# An antibody Fv against an archaeal resolvase N-terminal domain

The binder covers a patch of short strands and loops on the N-terminal domain of an archaeal resolvase. The patch joins the start of the target chain, a histidine-bearing loop and a partly acidic loop from much later in the sequence.

Target sequence: MTTQCPRCEGPRFAVRVPSELATYTESTALDCCRHCLSVTPGDPDNVSSEPPFQSIIQRFPTGTEGVAFLVLLDKLDSLALNRREIESLVDYLETNGVDLFLTLDRLLDELEVDPYLDLGRRRDQLEQMLD

Starting Fv: VH: QVQLLESGAELARPGASVKLSCKASGYNFARFPIQWVRQRPGQGLEWIGAIEIEDGEIRYSQKFKGKATLTADTSSSTASMQLSSLASEDSAVYYCARRGLKKSYWGQGTSVTVSS VL: DIQMTQSPSSLSASLGGKVTITCKANQDIKNAVAWYQHKPGKGPRLLIYYTDSLGSGISSRFSGSGSGRDYSFSISNLEPEDAATYYCLQLWDDERTFGGGTKLEIK

Structure prediction before any mutation:
């Protein structure tokens, strides 16, 4: 249903944003590129019933935590502007059993296409911020 | 060392069909869509369609619906395009391509000549 | 479907100069445009993706800009190897559409 990625022409999937994440994003749906991780606002009337989070990498978080992680990736592109939201979202993810830095390290090791953001630099900045 | 190696030139009669192949190497074939593009003599590039191999989704330009049929075989890492009901306007160079984020990868092109 | 009107269809310019090529879509394409260089006997080469991002190994002499329906592509400090045909490609919908092309000659 979703179009191919406008940045890398890779396949995308659409996901509804659960209401418990409304404090972290104004979006009600997201389109995610499974290759370069470009995340854009989506149409809540056109979302996947079974979002294939693990098509990004095998151990990508699923369910609400998968969506929360996508929101985090989107905000990391502008870390300084999104600091408060990022800190809150990190707390959410870790409280709900997502090993944040392990997941980021797996993305860095296993992605087949360069992500559109400098994920290595952002991962390091995030680690320093949370110290 | 991503490579896309296309099949050899085709000479066909009007009304016939030909099948062009694009053999991929150097990457995970199933994970990346294959695009098809043609260029007729003296004209610009025309997008024909794309196949998302992992998901089986196929997209066509309206101009090429009924003309082109895209398939892929993961066991041989080969994408194929069948062109049916060939006419003289189908004489062109046909390319397969795939994208990464910052680079595109193209086959060398397959010449198709339709003559009576 | 989305139509891309590319201008001009041909262009002649001097070494060291600057040229600008435009593409206008018949609807908003939300920055989903790429620019390609195509030379005879070679496959097309990606120069710019997503309006203004440089492709791998592409000189900063190439640039892109635009929004909505209106997009531009520029080459500064023209070199002899810039003689080629240039295409925009819209990536907004499932049916991709090339612009008509701009043939650049260097005099």
């Amino acid at each position: 249903m979703t179009t191919q990625c406008p940045r890398c022409e890779g396949p995308r999937f659409a996901v509804r944003v659960p209401s418990e994440l409304a404090t972290y994003t104004e979006s009600t749906a997201l389109d995610c590129c499974r290759h370069c991780l470009s995340v854009t606002p989506g149409d809540p009337d056109n979302v996947s019933s079974e979002p294939p989070f693990q098509s990004i990498i095998q151990r990508f978080p699923t369910g609400t935590e998968g969506v929360a992680f996508l929101v985090l990736l989107d905000k990391l592109d502008s870390l300084a502007l999104n600091r408060r939201e990022i800190e809150s979202l990190v707390d959410y993810l870790e409280t709900n059993g997502v090993d944040l830095f392990l997941t980021l390290d797996r993305l860095l090791d296993e992605l087949e296409v360069d992500p559109y953001l400098d994920l290595g630099r952002r991962r390091d900045q995030l680690e320093q911020m949370l110290d | 060392q991503v490579q896309l190696l296309e099949s050899g030139a085709e000479l066909a009669r009007p009304g016939a069909s030909v099948k062009l192949s694009c053999k991929a190497s150097g990457y995970n074939f199933a994970r990346f869509p294959i695009q098809w593009v043609r260029q007729r003599p003296g004209q610009g590039l025309e997008w024909i369609g794309a196949i998302e191999i992992e998901d089986g989704e196929i997209r066509y330009s309206q101009k090429f619906k009924g003309k082109a049929t895209l398939t892929a075989d993961t066991s041989s890492s080969t994408a194929s395009m069948q062109l049916s009901s060939l006419a003289s306007e189908d004489s062109a160079v046909y390319y397969c391509a795939r994208r990464g984020l910052k680079k595109s990868y193209w086959g060398q092109g397959t010449s198709v000549t339709v003559s009576s | 479907d989305i139509q891309m009107t590319q201008s001009p269809s041909s262009l002649s310019a001097s070494l060291g100069g600057k040229v600008t090529i435009t593409c206008k879509a018949n609807q908003d394409i939300k920055n989903a445009v790429a620019w390609y260089q195509h030379k005879p006997g070679k496959g097309p080469r990606l120069l710019i993706y997503y309006t203004d991002s440089l492709g791998s190994g592409i000189s900063s002499r190439f640039s892109g800009s635009g929004s909505g329906r209106d997009y531009s592509f520029s080459i500064s400090n023209l070199e002899p190897e810039d003689a080629a045909t240039y295409y925009c490609l819209q990536l907004w919908d499932d049916e991709r559409t090339f612009g008509g092309g701009t043939k650049l000659e260097i005099k």

All structures and outcomes here are model predictions, and none comes from an experiment. Binder residues carry H: for the heavy chain or L: for the light chain, and residues without a prefix belong to the target. Numbering runs sequentially along each chain and follows no antibody scheme.

## CDR-L3 and CDR-H3

In trial 1, the L:D93L variant is predicted to engage the target about as strongly as the starting design. L:Asp93 in CDR-L3 only grazes Thr3, and leucine finds no lasting partner, so the position seems peripheral. Aspartate stays.

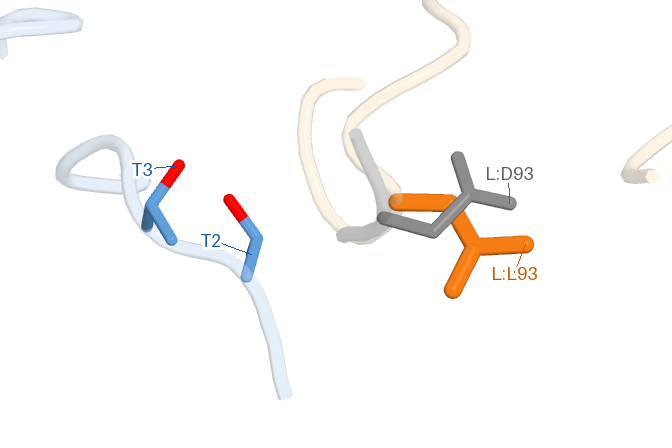
L:D93L near Thr2 and Thr3, with the old side chain in gray, the new one in orange and target residues in blue. These views use one predicted model apiece and draw its polar contacts as dashes; only those that persist from model to model count as bonds in the text.

Trial 2 makes H:L101V/L:W92Q, and predicted binding is impaired. H:Leu101 in CDR-H3 lies against Arg7, Cys8, Cys36, Asp114 and Tyr116, where separate target loops meet. The shorter valine keeps the cysteines and reaches Val113 but loses the rest. In CDR-L3, glutamine gives up the faint touch of L:Trp92 on Thr3, and L:Leu91 leaves Pro6. Either mutation could be responsible, and neither is kept.

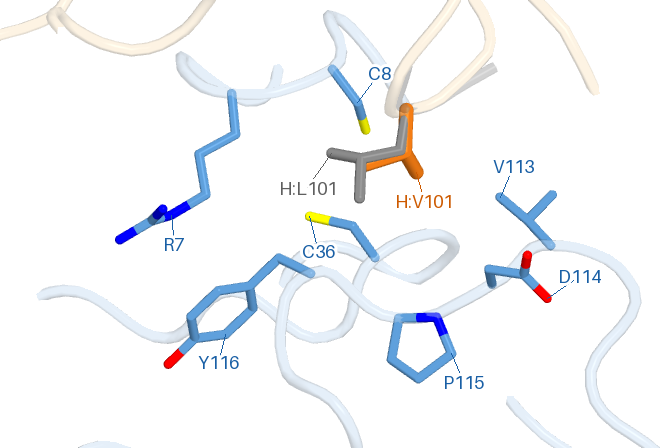
H:L101V with Arg7, Cys8, Cys36 and the Val113 to Tyr116 stretch.

In trial 3, modelled binding by the H:L101E/L:W92S variant trails that of the starting design. Glutamate retains Cys8, Cys36 and Tyr116 but loses Arg7 and Asp114, perhaps because Asp114 repels its charge. L:Ser92 has no stable contact, and L:Leu91 again leaves Pro6. The two effects cannot be separated, and both mutations are dropped.

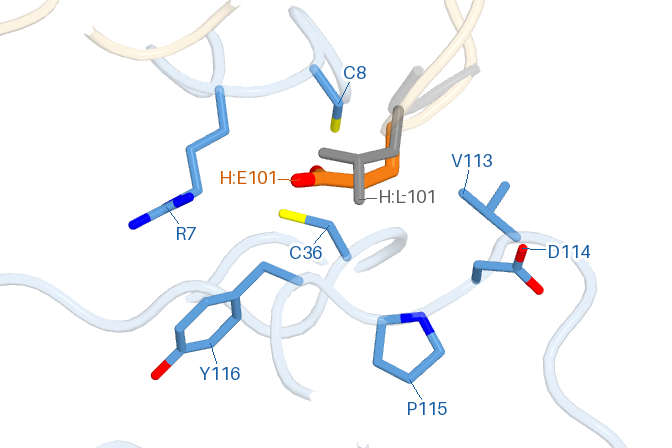
H:L101E among Arg7, Cys8, Cys36, Asp114 and Tyr116.

Trial 4 introduces H:L101I alone, which sharply lowers predicted affinity. The model cannot place this variant reliably, leaving no new contacts to read. Isoleucine is as large and nonpolar as leucine but branches next to the backbone, which suggests that shape matters here.

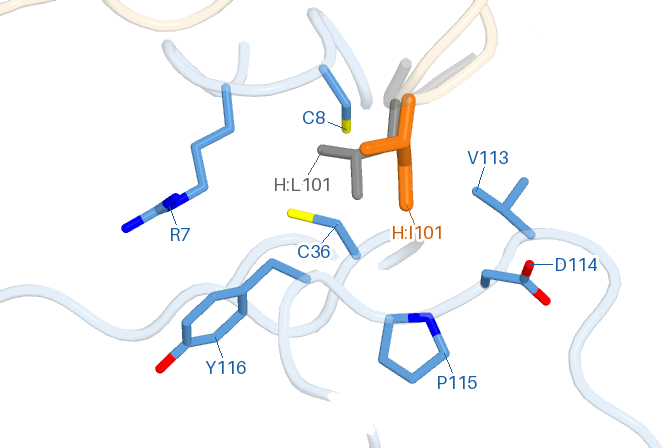
H:L101I beside Cys8, Cys36 and Tyr116.

For the L:D93Y variant of trial 5, computed affinity stays about level. Tyrosine loses the marginal Thr3 contact and makes no firm one of its own, while L:Trp92 replaces L:Leu91 against Pro6. The starting design remains the best design so far.

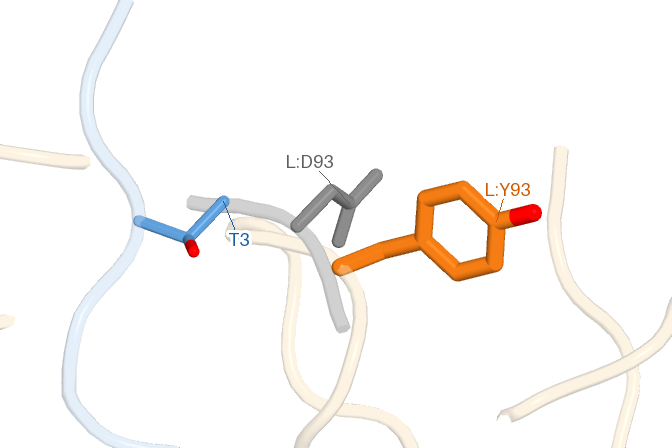
L:D93Y near Thr3.

## CDR-H3 along Arg7, Cys8 and Glu9

In trial 6, the H:R99D variant is expected to engage the target far less strongly than the best design so far. H:Arg99 hydrogen-bonds to the Arg7 backbone, lies along Cys8 and Glu9, and forms a salt bridge with Glu9. The variant has no dependable bound model. A short acidic side chain probably both forfeits these bonds and repels Glu9.

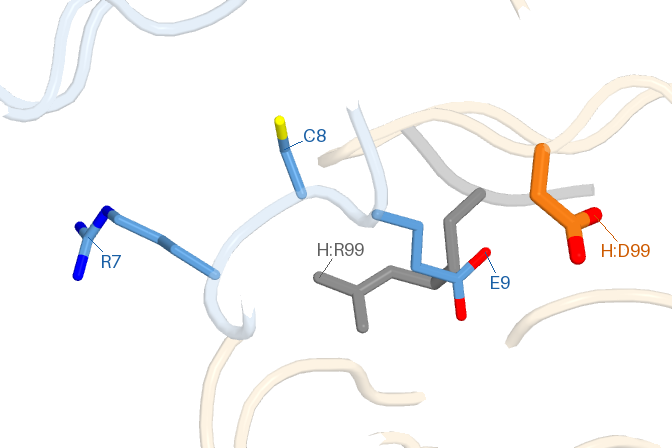
H:R99D with Arg7, Cys8 and Glu9.

Trial 7 makes H:L101R, and predicted binding is severely impaired. The placement of the Fv becomes uncertain. Although Asp114 offers an opposite charge, a long cation may fit poorly in the space that leucine fills beside Arg7 and the cysteines.

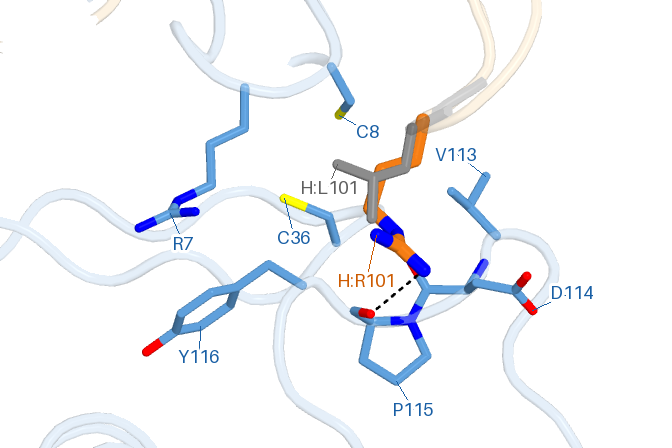
H:L101R near Arg7, Cys8, Cys36 and Asp114.

In trial 8, modelled binding by the H:L101G variant resembles that of the best design so far. Glycine loses the leucine packing and merely brushes Cys8 and Val113, so the contacts do not explain the tie. An ill-fitting side chain may cost more here than having none. Leucine stays.

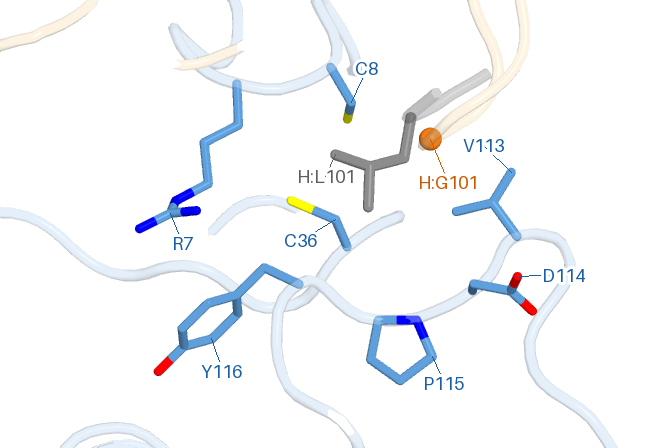
H:L101G with Cys8, Cys36, Val113 and Tyr116.

## The heavy chain at Glu9 and Arg34

Trial 9 introduces H:Q35H/H:E54L, which greatly lowers predicted affinity. H:Gln35 in CDR-H1 hydrogen-bonds to Glu9, while H:Glu54 in CDR-H2 only skims Arg34 and Ser55. The variant cannot be positioned with confidence. Disturbing the Glu9 bond is a plausible cause, but neither mutation is tested alone.

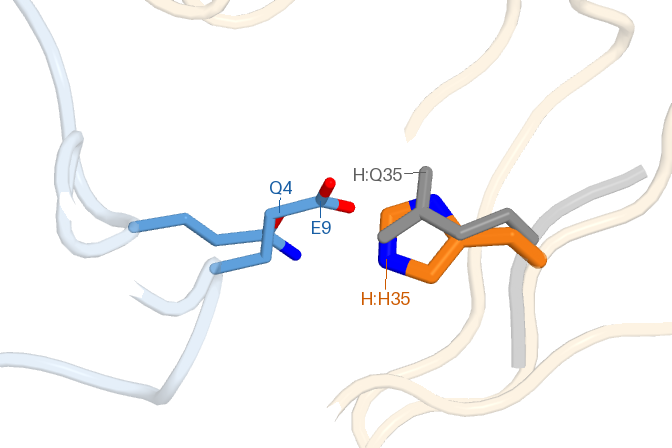
H:Q35H with Gln4 and Glu9.

For the H:D55N variant of trial 10, computed affinity is roughly unchanged. The neutral amide in CDR-H2 loses the salt bridge between H:Asp55 and Arg34 and finds no replacement, while H:Glu52 gains contact with Pro11. The bridge may be worth little, or the new contact may offset it. The mutation is not kept.

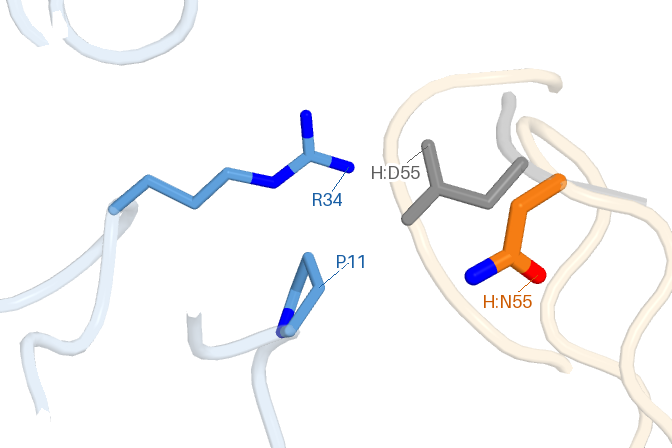
H:D55N near Pro11 and Arg34.

In trial 11, the H:R99N variant is predicted to engage the target less strongly than the best design so far, still the starting Fv. Asparagine stays against Glu9 and hydrogen-bonds to His35 and the Cys8 backbone, and L:Asp94 gains a bond to the Gln4 backbone. These apparently fail to replace the Glu9 salt bridge and the Arg7 backbone bond. The order of arginine, then asparagine, then aspartate fits a preference for positive charge.

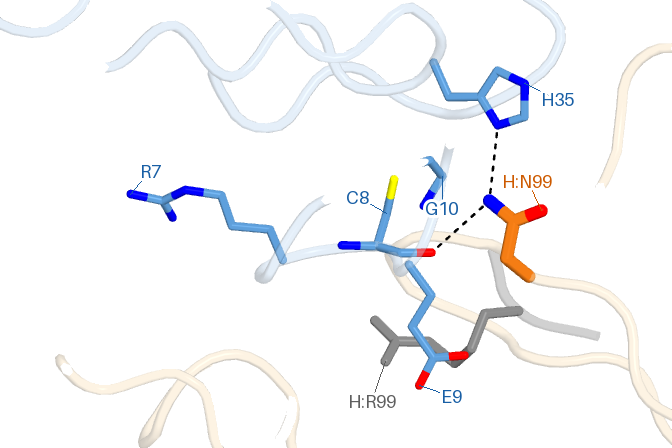
H:R99N with Arg7, Cys8, Glu9, Gly10 and His35.

## CDR-H1 and CDR-L3 at the N-terminal strands

Trial 12 makes H:R31L/H:P33W in CDR-H1, and predicted binding is improved. H:Pro33 meets only Pro11, whereas the broad tryptophan ring spreads over Thr2, Thr3, Gln4, Gly10 and Pro11. H:Leu31 keeps the backbone hydrogen bond to His35 but gives up arginine's salt bridge with Glu112 and its bond to the Ser55 backbone.

Nearby, H:Gln35 gains a hydrogen bond to Gln4 and closer contact with Glu9, and H:Asp55 bonds to Thr2. L:Tyr50 leaves Pro6, and L:Arg96 loses its bond to Gln4. Covering the strands is a likely source of the gain, though neither mutation is isolated. Both are carried forward in the new best design so far.

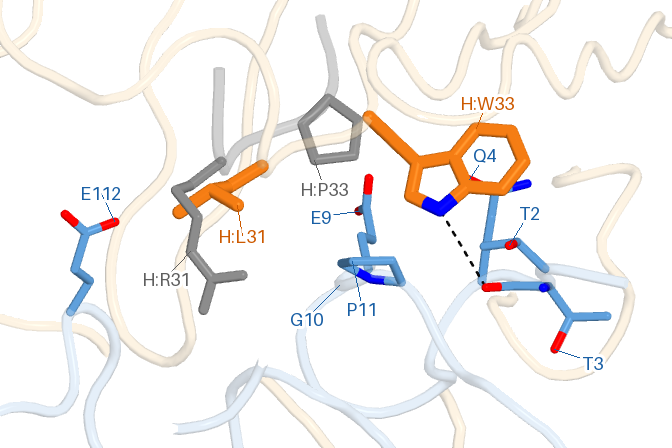
H:R31L/H:P33W with Thr2, Thr3, Gln4, Glu9, Gly10, Pro11 and Glu112.

In trial 13, modelled binding by the L:R96S variant falls far behind that of the best design so far. L:Arg96 in CDR-L3 now rests against Gln4 and hydrogen-bonds to the Cys5 backbone, whereas serine hardly reaches Gln4. L:Tyr50 regains Pro6, but H:Gln35 loses Glu9 and H:Asp55 loses its Thr2 bond. The long arginine may therefore help seat both chains, and it stays.

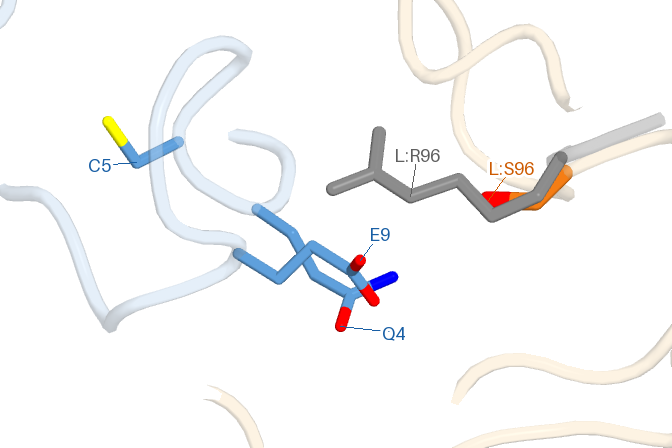
L:R96S with Gln4, Cys5 and Glu9.

## CDR-H3 between Cys8 and Val113

Trial 14 introduces H:G100I, which steeply lowers predicted affinity. H:Gly100 makes only glancing contact with Cys8 and Val113. Isoleucine presses against Val113, while H:Gln35 loses its packing with Glu9. The contacts hardly explain so large a drop, but a bulky branched residue may strain the loop.

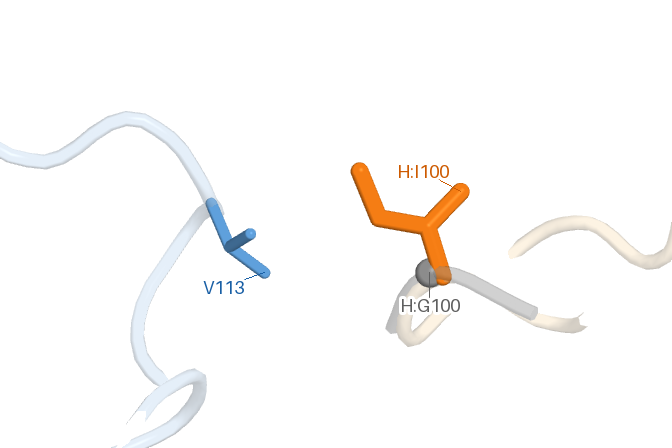
H:G100I beside Val113.

For the H:L101Y variant of trial 15, computed affinity falls far below that of the best design so far. Leucine here contacts Arg7, Cys8 and Asp114. Tyrosine keeps Cys8 but trades the others for Cys36, Pro115 and Tyr116, and H:Gln35 loses its hold on Glu9. Making room for the ring may disturb the neighbouring interface.

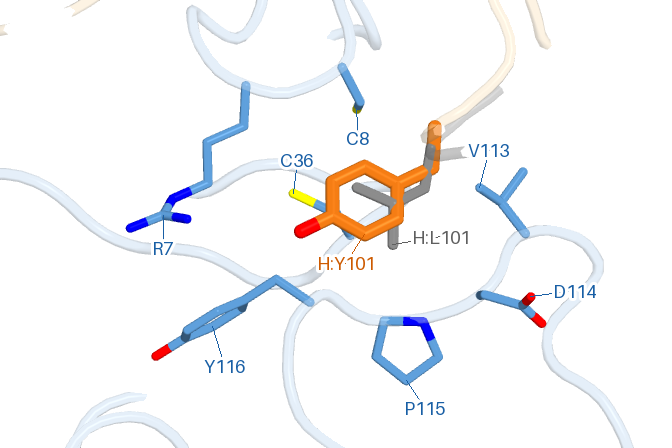
H:L101Y among Arg7, Cys8, Cys36, Asp114, Pro115 and Tyr116.

In trial 16, the H:L101K variant is expected to engage the target much less strongly than the best design so far. No reliable complex emerges to compare with the leucine contacts. As with arginine, a long charged side chain seems unsuited to this site.

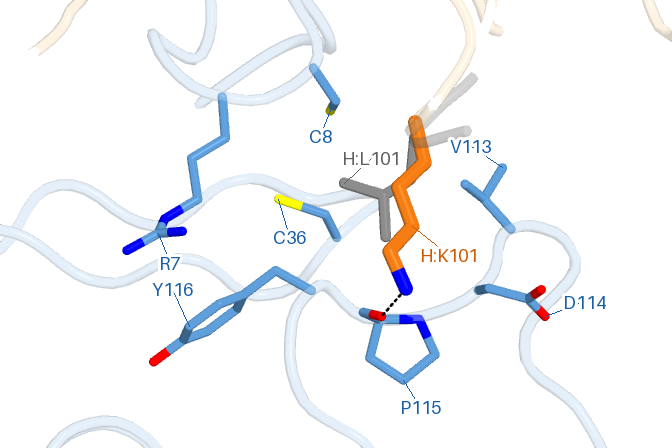
H:L101K near Arg7, Cys8, Cys36 and Asp114.

Trial 17 makes H:G100N, and predicted binding is improved. Like glycine, asparagine only brushes Cys8 and Val113. Elsewhere, L:Asp94 gains a hydrogen bond to Gln4, and H:Gln35 loses its packing with Glu9. The local contacts do not account for the gain. Asparagine adopts glycine-like backbone angles much more readily than isoleucine, which could explain why the two substitutions differ. The mutation is kept.

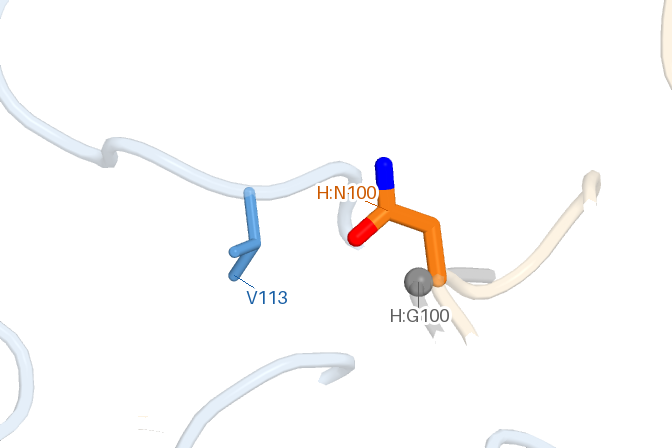
H:G100N beside Val113.

## The whole interface

The best design overall carries H:R31L/H:P33W/H:G100N and is predicted to bind far better than the starting Fv.

Final sequence: VH: QVQLLESGAELARPGASVKLSCKASGYNFALFWIQWVRQRPGQGLEWIGAIEIEDGEIRYSQKFKGKATLTADTSSSTASMQLSSLASEDSAVYYCARRNLKKSYWGQGTSVTVSS VL: DIQMTQSPSSLSASLGGKVTITCKANQDIKNAVAWYQHKPGKGPRLLIYYTDSLGSGISSRFSGSGSGRDYSFSISNLEPEDAATYYCLQLWDDERTFGGGTKLEIK

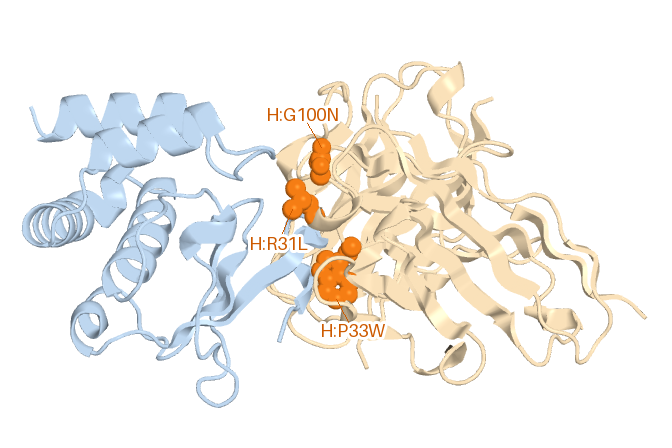
The final complex, with the target in pale blue, the binder in pale orange and the side chains that differ from the start as orange spheres.

The predictions favor a binder centred on the target stretch from Thr2 to Pro11. They favor a long cation at H:Arg99 to pair with Glu9, and a long hydrogen-bond donor at L:Arg96 to reach Gln4 and the Cys5 backbone. A broad aromatic at H:Trp33, alongside H:Leu31, covers the strands, and an amide at H:Gln35 links Gln4 and Glu9, although the evidence for these comes from paired mutations.

In the rest of CDR-H3, fit appears to count for more than added contact. Asparagine is preferred to glycine at H:100, and leucine or glycine serves at H:101. The substitutions tried at L:93 and H:55 make little difference.

The predictions argue against shortening H:Arg99 or L:Arg96, placing an acid opposite Glu9, using isoleucine at H:100 or H:101, and putting tyrosine or a long cation at H:101.